The target is a K Homology domain-containing protein from Archaea.

Target sequence: MVNTIDMQEMRYLNLFERIMRVRTRFCLKYNEAIVFCVPKPLLSKAIGEGGKNIKKMSEVLRKRIKVVVAPQGIQDAESFIRAVVNPVTFKGIEISDNEIVVSGGSNKAALIGRNKRRLLEMQKIVKGFFGREFRIA

Starting binder sequence: NKEEDMDKFEAKFRELLRKGDIKGAEKYFKEKYEEFKKKYDEEFLFDFEGSMADVILDVIYEKEFEKLNQ

Folding the sequences together gives this model.
């Protein structure tokens, strides 16, 4: 039985395709934003001239919309994670077969968030895309 | 309790940021930090910093959205 979250995700994906004229297979939630992942060659098309497609979608949904490049594998993990957490930055990243570890530096608290909610969101994202555990050092 | 203290902080901190009172928000954060330091451990203080960051980002996004409707 399909739950309400799955139906809402389908609605977001359908609206994205209508407005951006780019098909995407999934979206994710991070820091109260809906994040859509698109192939690199289609990023500019999805954003639109002057960001107009993002603005229109944000107006319709009344939510922050972020479009990032879909990672093609673990080699894209750092750039992907940096795009998802932007504007928060971090000092470094270490990638192994079992886990990805971000060195948060002065931004560690911001990357983890109240009740670890940013960390928990990122752990789901990293496991889904890369099959790794995730922690912030 | 810890959750009540955090919720009260977030509500007032958000209010100050929404009306553009950045110095007032900064002062309020510093005052609550010293108060909580006497009351709670380092783990709570770390979580408190995370809470502050969450609210700041929320208000930033709200203001960006409001500019789209001008």
């Amino acid at each position: 039985m399909v739950n309400t979250i799955d139906m809402q995700e389908m609605r977001y994906l359908n609206l994205f395709e209508r407005i951006m004229r780019v098909r995407t297979r999934f979206c994710l939630k991070y820091n109260e934003a809906i994040v859509f992942c698109v192939p690199k060659p289609l990023l500019s098309k999805a954003i639109g001239e002057g960001g107009k497609n993002i603005k229109k979608m944000s107006e319709v949904l009344r939510k922050r919309i972020k479009v990032v490049v879909a990672p093609q594998g673990i080699q894209d993990a750092e750039s992907f994670i940096r795009a998802v957490v932007n504007p928060v930055t971090f000092k470094g990243i270490e990638i192994s077969d079992n886990e990805i570890v971000v060195s948060g530096g002065s931004n560690k608290a911001a990357l983890i968030g109240r009740n670890k909610r940013r960390l928990l969101e990122m752990q789901k994202i990293v496991k889904g895309f890369f099959g790794r555990e995730f922690r912030i050092a | 309790n810890k959750e009540e203290d955090m919720d009260k902080f977030e509500a007032k901190f958000r209010e100050l940021l929404r009306k553009g009172d950045i110095k007032g928000a900064e002062k309020y954060f510093k005052e609550k930090y010293e108060e909580f330091k006497k009351k709670y451990d380092e783990e709570f203080l770390f979580d408190f910093e995370g809470s502050m960051a969450d609210v700041i980002l929320d208000v930033i996004y709200e203001k960006e959205f409001e500019k789209l409707n001008q």

Every structure and outcome here is a computed prediction, and none comes from a measurement.

## Position 10

Binder E10, in helix 1, lies against target R114 and forms a salt bridge with it. With the starting binder as the template, what does E to F at position 10 do?

The design ranks worse and is dropped. It has no reliable bound arrangement, probably because an aromatic ring cannot replace the charge pairing with arginine.

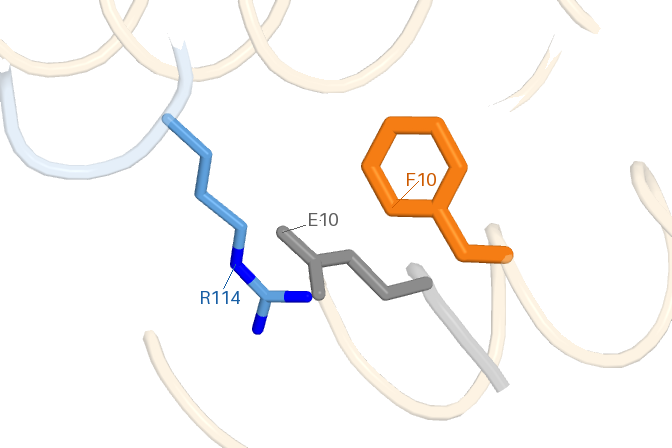
E to F at position 10 beside target R114, with the old side chain gray, the new one orange and the target blue. These views use one predicted model apiece and draw its polar contacts as dashes; a bond that most other predictions lack is treated as absent in the text.

## Position 50

Binder G50, in helix 3, only grazes target A109, G113 and R114. How does G to E at position 50 fare?

It is expected to hurt, so glycine stays. The binder cannot be placed with confidence, which suggests that glutamate is too large to sit this near the target's backbone.

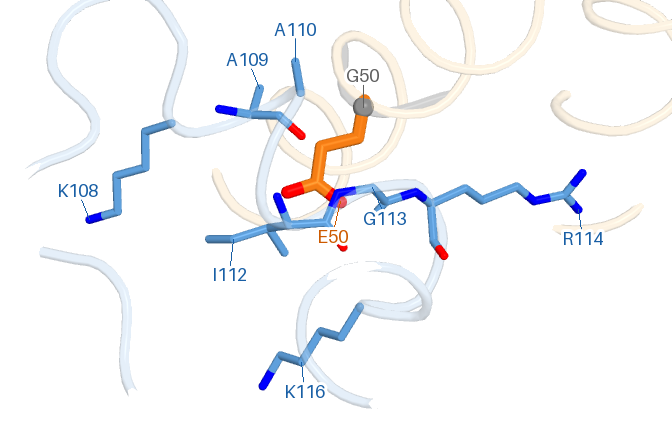
G to E at position 50, overlaid on the template's pose near target A109, G113 and R114.

## Position 51

Binder S51, in helix 3, rests against target R114. What follows from S to L at position 51?

The substitution is predicted to be harmful and is discarded. No convincing complex emerges, perhaps because leucine crowds the arginine.

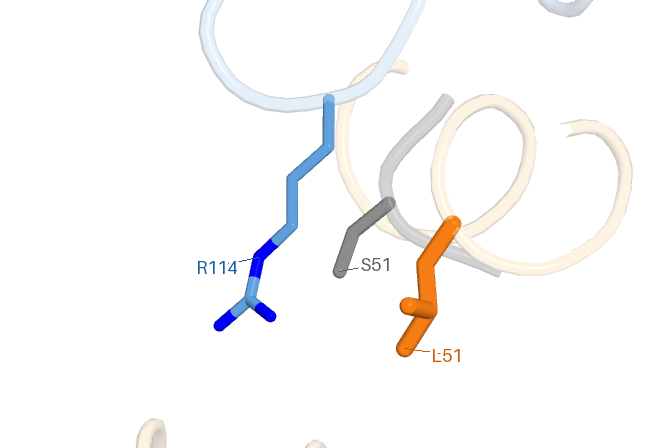
S to L at position 51 beside target R114.

## Position 65

Late in helix 3, binder F65 contacts target S58, E59 and R62. What happens with F to L at position 65?

It is predicted to be harmless but no improvement, and the template keeps F65. Leucine only brushes target S58, while binder Y61 gains a hydrogen bond to the backbone of target I65, and binder N69 touches and hydrogen-bonds to target K55. These gains may offset the lost ring contacts.

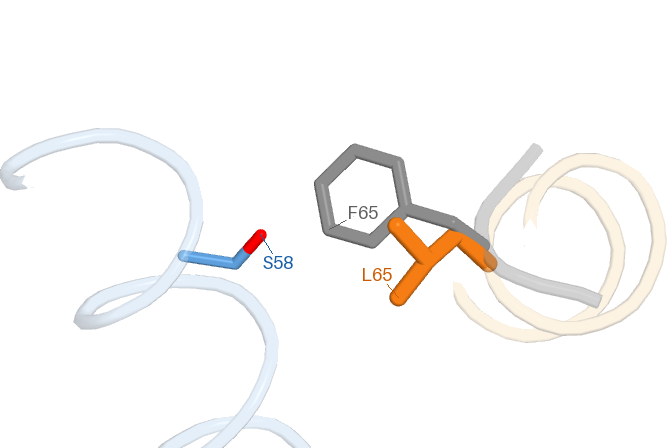
F to L at position 65 near target S58, with the old binder overlaid on the new pose.

## Position 51 again

Binder S51 still touches target R114. What is the effect of S to D at position 51?

This is predicted to weaken binding, and serine stays. The binder's placement is uncertain despite the complementary charge. Since leucine also ranks worse, small size may matter most here.

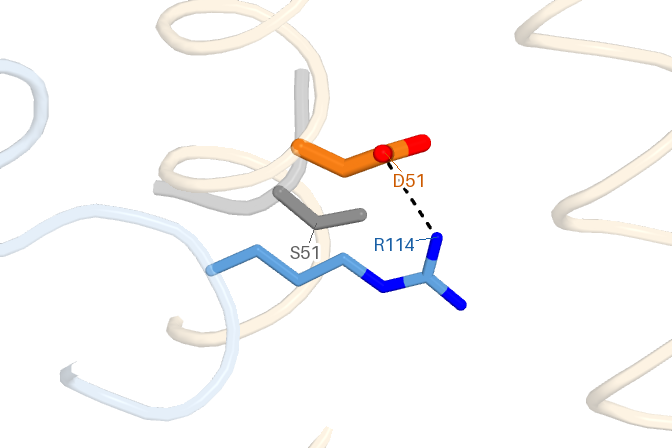
S to D at position 51 beside target R114.

## Position 54

Binder D54, in helix 3, hydrogen-bonds to the backbone of target R114 and forms salt bridges with target R117 and R118. How does D to Y at position 54 compare?

It ranks worse and is set aside, with no dependable pose. Tyrosine removes the charge and adds bulk, and either could disrupt this polar network.

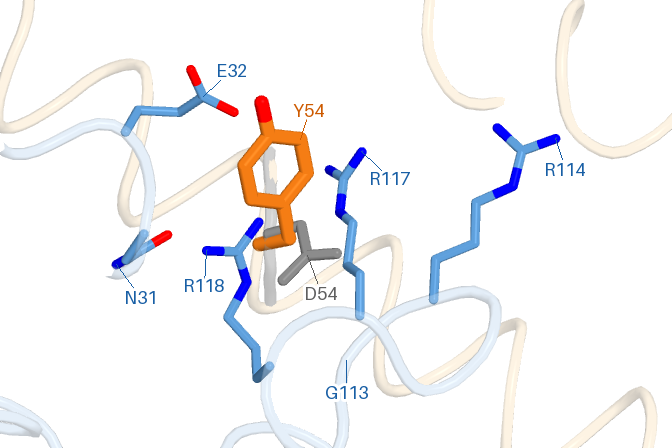
D to Y at position 54, overlaid on the template's pose near target R114, R117 and R118.

## Positions 50 and 69

Binder G50 skims target A109, G113 and R114, and binder N69, near the end of helix 3, just reaches target E59. What comes of combining G to A at position 50 with N to H at position 69?

The pair is expected to help, and this design becomes the template. A50 nestles against target A109 and G113, while H69 contacts target S58 and E59 and hydrogen-bonds to S58. Binder Y61 and F65 also gain contacts with target P87 and K63, respectively. Alanine may fill a small gap and steady the helix, and histidine may reach farther, but neither can be credited alone.

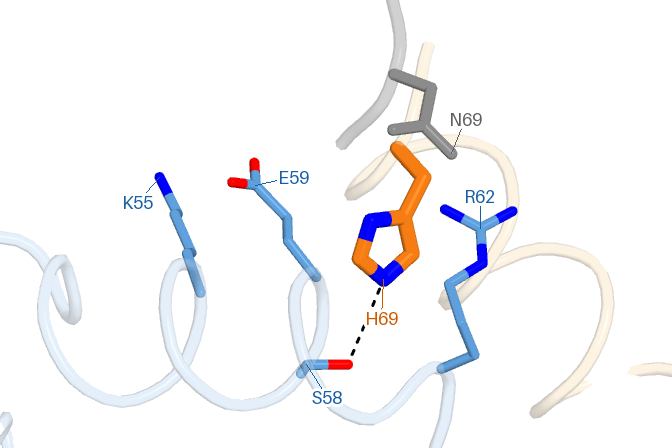
N to H at position 69 near target K55, S58, E59 and R62.

## Position 61

Binder Y61, in helix 3, now lies against target R64 and P87. What does Y to L at position 61 do?

The design ranks far better and takes over as the template. Leucine keeps both contacts. Elsewhere in the binder, D54 gains a salt bridge with target R118, L57 meets target P87, and F65 meets target R64. The smaller side chain plausibly lets the whole helix sit more snugly.

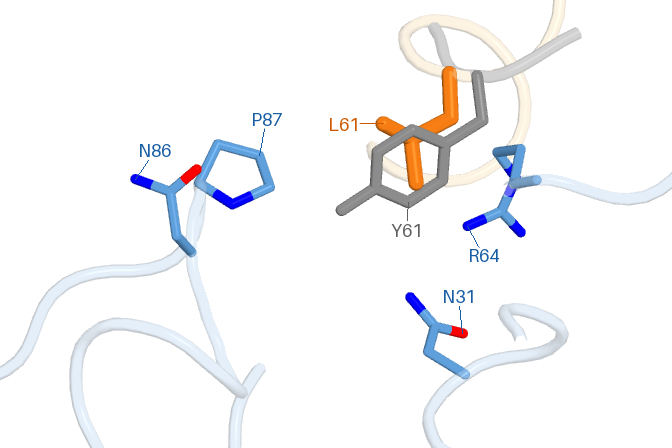
Y to L at position 61 near target N31, R64, N86 and P87.

## Position 47

Binder D47, in helix 3, touches target R114 and hydrogen-bonds to the backbone of target N115. How does D to N at position 47 fare?

It ranks about the same, so the template is unchanged. Asparagine keeps both contacts and adds a hydrogen bond to target N115, which may just balance the loss of charge near the arginine.

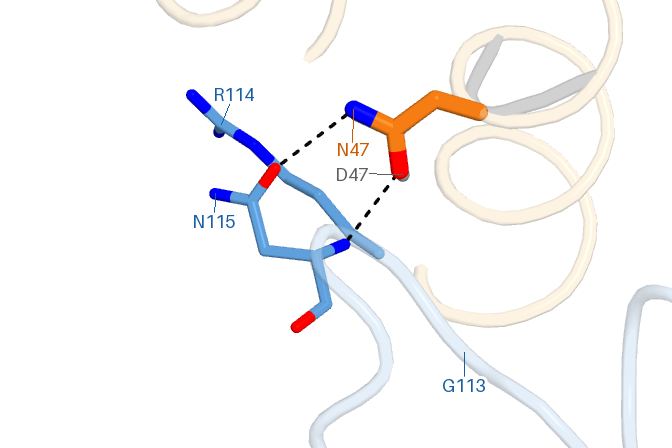
D to N at position 47 near target G113, R114 and N115.

## Position 54 again

Binder D54 touches target G113, hydrogen-bonds to the backbone of R114 and pairs with R118. What follows from D to N at position 54?

It is predicted to weaken binding greatly and is rejected. No trustworthy complex is found. Asparagine is nearly the same size as aspartate, which points to the negative charge as the feature that matters.

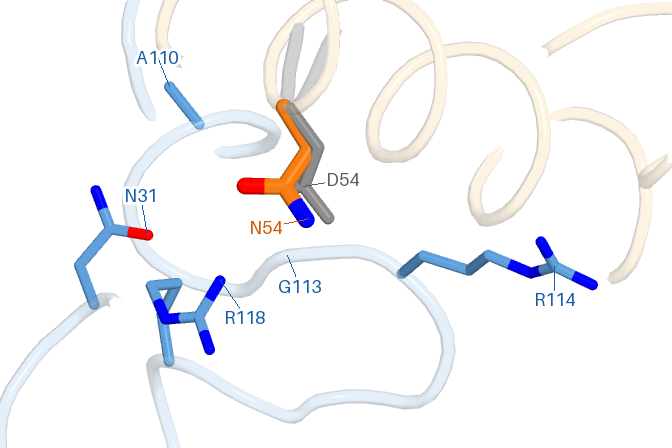
D to N at position 54, overlaid on the template's pose near target G113, R114 and R118.

## Position 6

Binder M6, in helix 1, leans on target R114. What is the effect of M to L at position 6?

The substitution is predicted to be helpful and joins the template. Leucine keeps the contact, and binder E3 gains a backbone hydrogen bond to target R114. A less flexible side chain may hold the arginine's surroundings steadier.

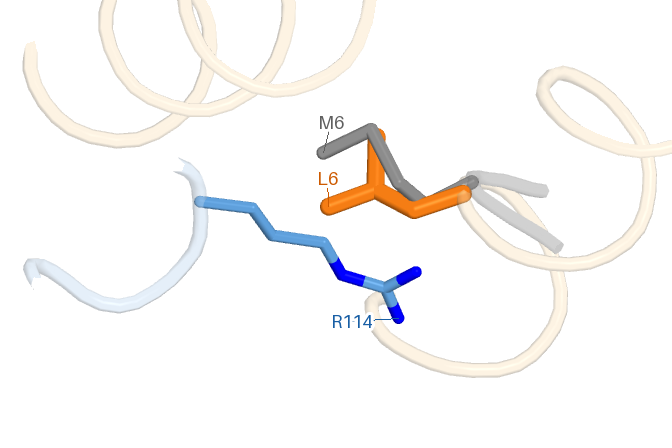
M to L at position 6 beside target R114.

## Tyrosine at position 50

Binder A50 sits against target A109 and G113. What happens with A to Y at position 50?

It is expected to hurt badly, and alanine stays. The design has no well-defined pose, probably because the ring cannot fit where a methyl group does.

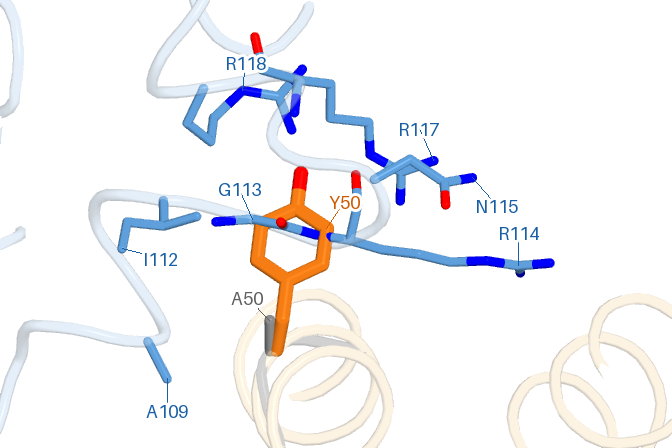
A to Y at position 50, overlaid on the template's pose near target A109, I112, G113 and R114.

## Glutamine at position 54

In this template, binder D54 contacts target G113, hydrogen-bonds to the backbone of R114 and forms a salt bridge with R117. How does D to Q at position 54 compare?

The design ranks far worse and is dropped, its placement unresolved. Like tyrosine and asparagine, glutamine is neutral, which supports the inference that this site needs a negative charge.

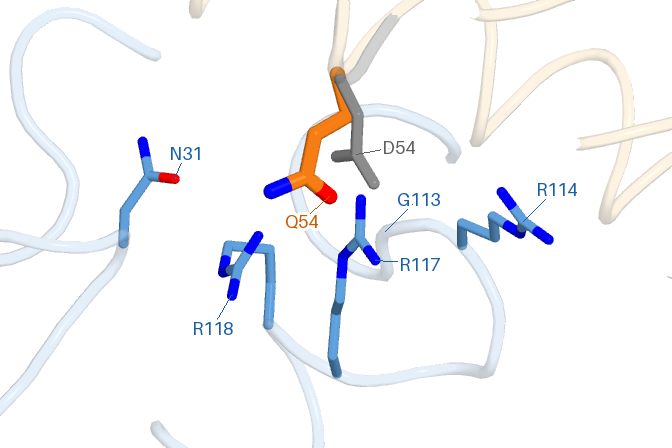
D to Q at position 54, overlaid on the template's pose near target G113, R114, R117 and R118.

## Position 61 again

Binder L61 contacts target R64 and P87. With L6 now in the template, what does L to Y at position 61 do?

It is predicted to be very harmful, so leucine remains. Tyrosine touches the same residues, but binder L57 loses target P87 and binder F65 loses target R64. The ring's cost seems to lie in how its neighbours fit.

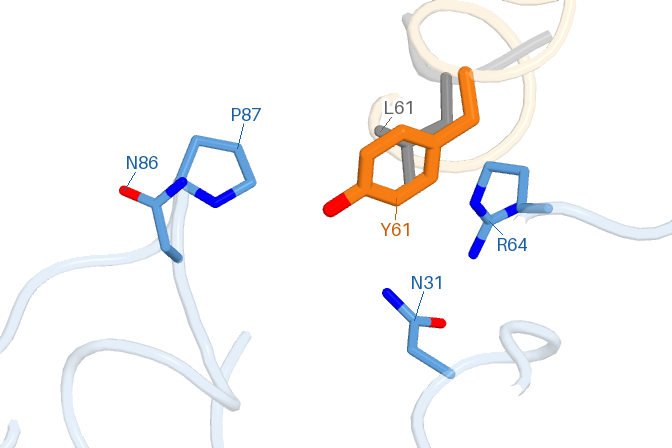
L to Y at position 61 near target N31, R64, N86 and P87.

## Glutamine at position 50

Binder A50 still meets target A109 and G113. What follows from A to Q at position 50?

This is predicted to weaken binding sharply and is not kept. The binder again lacks a reliable pose. Charged, aromatic and neutral polar replacements all rank worse here, so size is the likely cause.

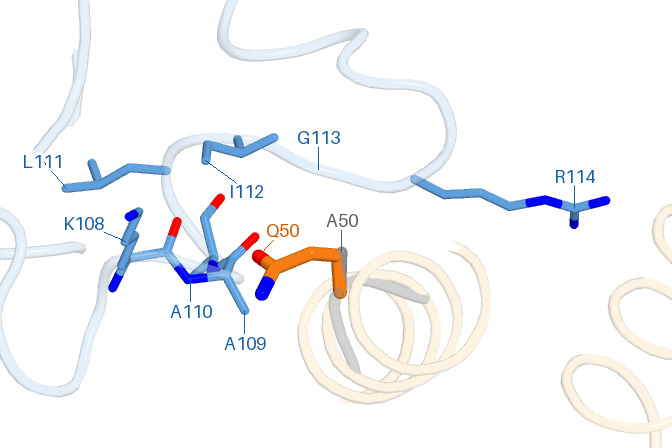
A to Q at position 50, overlaid on the template's pose near target A109, A110 and G113.

## Position 47 again

Binder D47 still touches target R114 and hydrogen-bonds to the backbone of N115. How does D to N at position 47 fare in a template carrying L6?

This time the design ranks better and becomes the template. N47 hydrogen-bonds to both the backbone and side chain of target N115, and no longer rests on R114. Both bonds also form in the earlier attempt, so the contacts do not clearly explain the difference. The effect appears to depend on the residue at binder position 6.

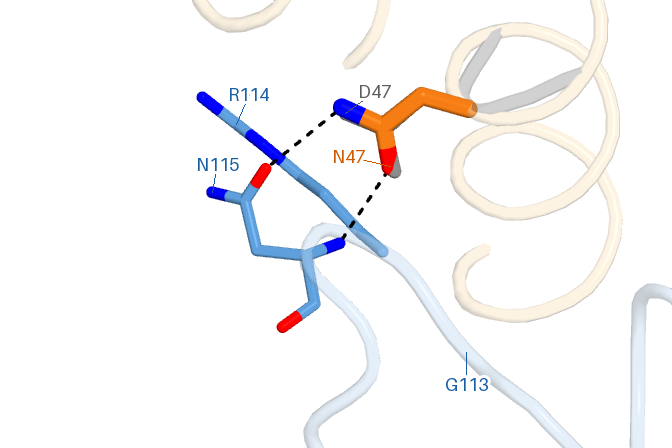
D to N at position 47 near target G113, R114 and N115.

## What the target wants

The best design ranks far better than the start, and its interface is predicted with confidence. It carries M to L at position 6, D to N at position 47, G to A at position 50, Y to L at position 61 and N to H at position 69.

Its sequence: NKEEDLDKFEAKFRELLRKGDIKGAEKYFKEKYEEFKKKYDEEFLFNFEASMADVILDVILEKEFEKLHQ

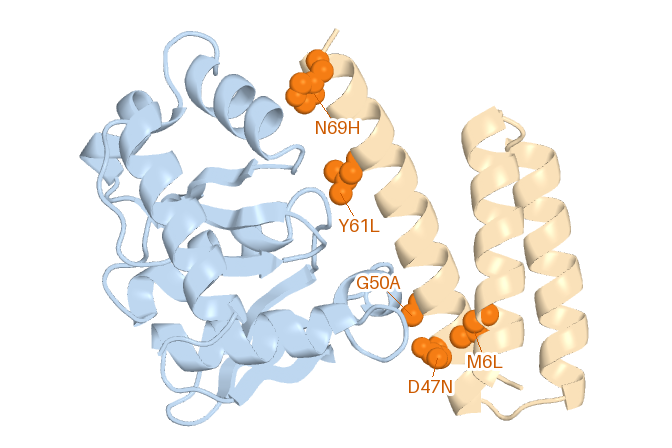
The whole final complex, with the target pale blue, the binder pale orange and the side chains that differ from the start as orange spheres.

The predictions favor a binder that surrounds target R114 with acidic E3, D7 and E10, aliphatic L6 and small S51. Nearby, they favor aspartate at binder position 54 for target R117 and R118, a residue as small as alanine at 50 against target A109 and G113, and, alongside L6, asparagine at 47 for target N115.

Along helix 3, binder F46, A53, L57 and L68 supply nonpolar contacts, though no substitution tests them. Leucine is strongly preferred to tyrosine at 61, against target R64 and P87. Position 65 accepts phenylalanine or leucine in the starting binder, and histidine at 69 is supported only in combination with A50.

The predictions argue against larger side chains at binder positions 50 and 51, neutral ones at 54, phenylalanine at 10 and tyrosine at 61.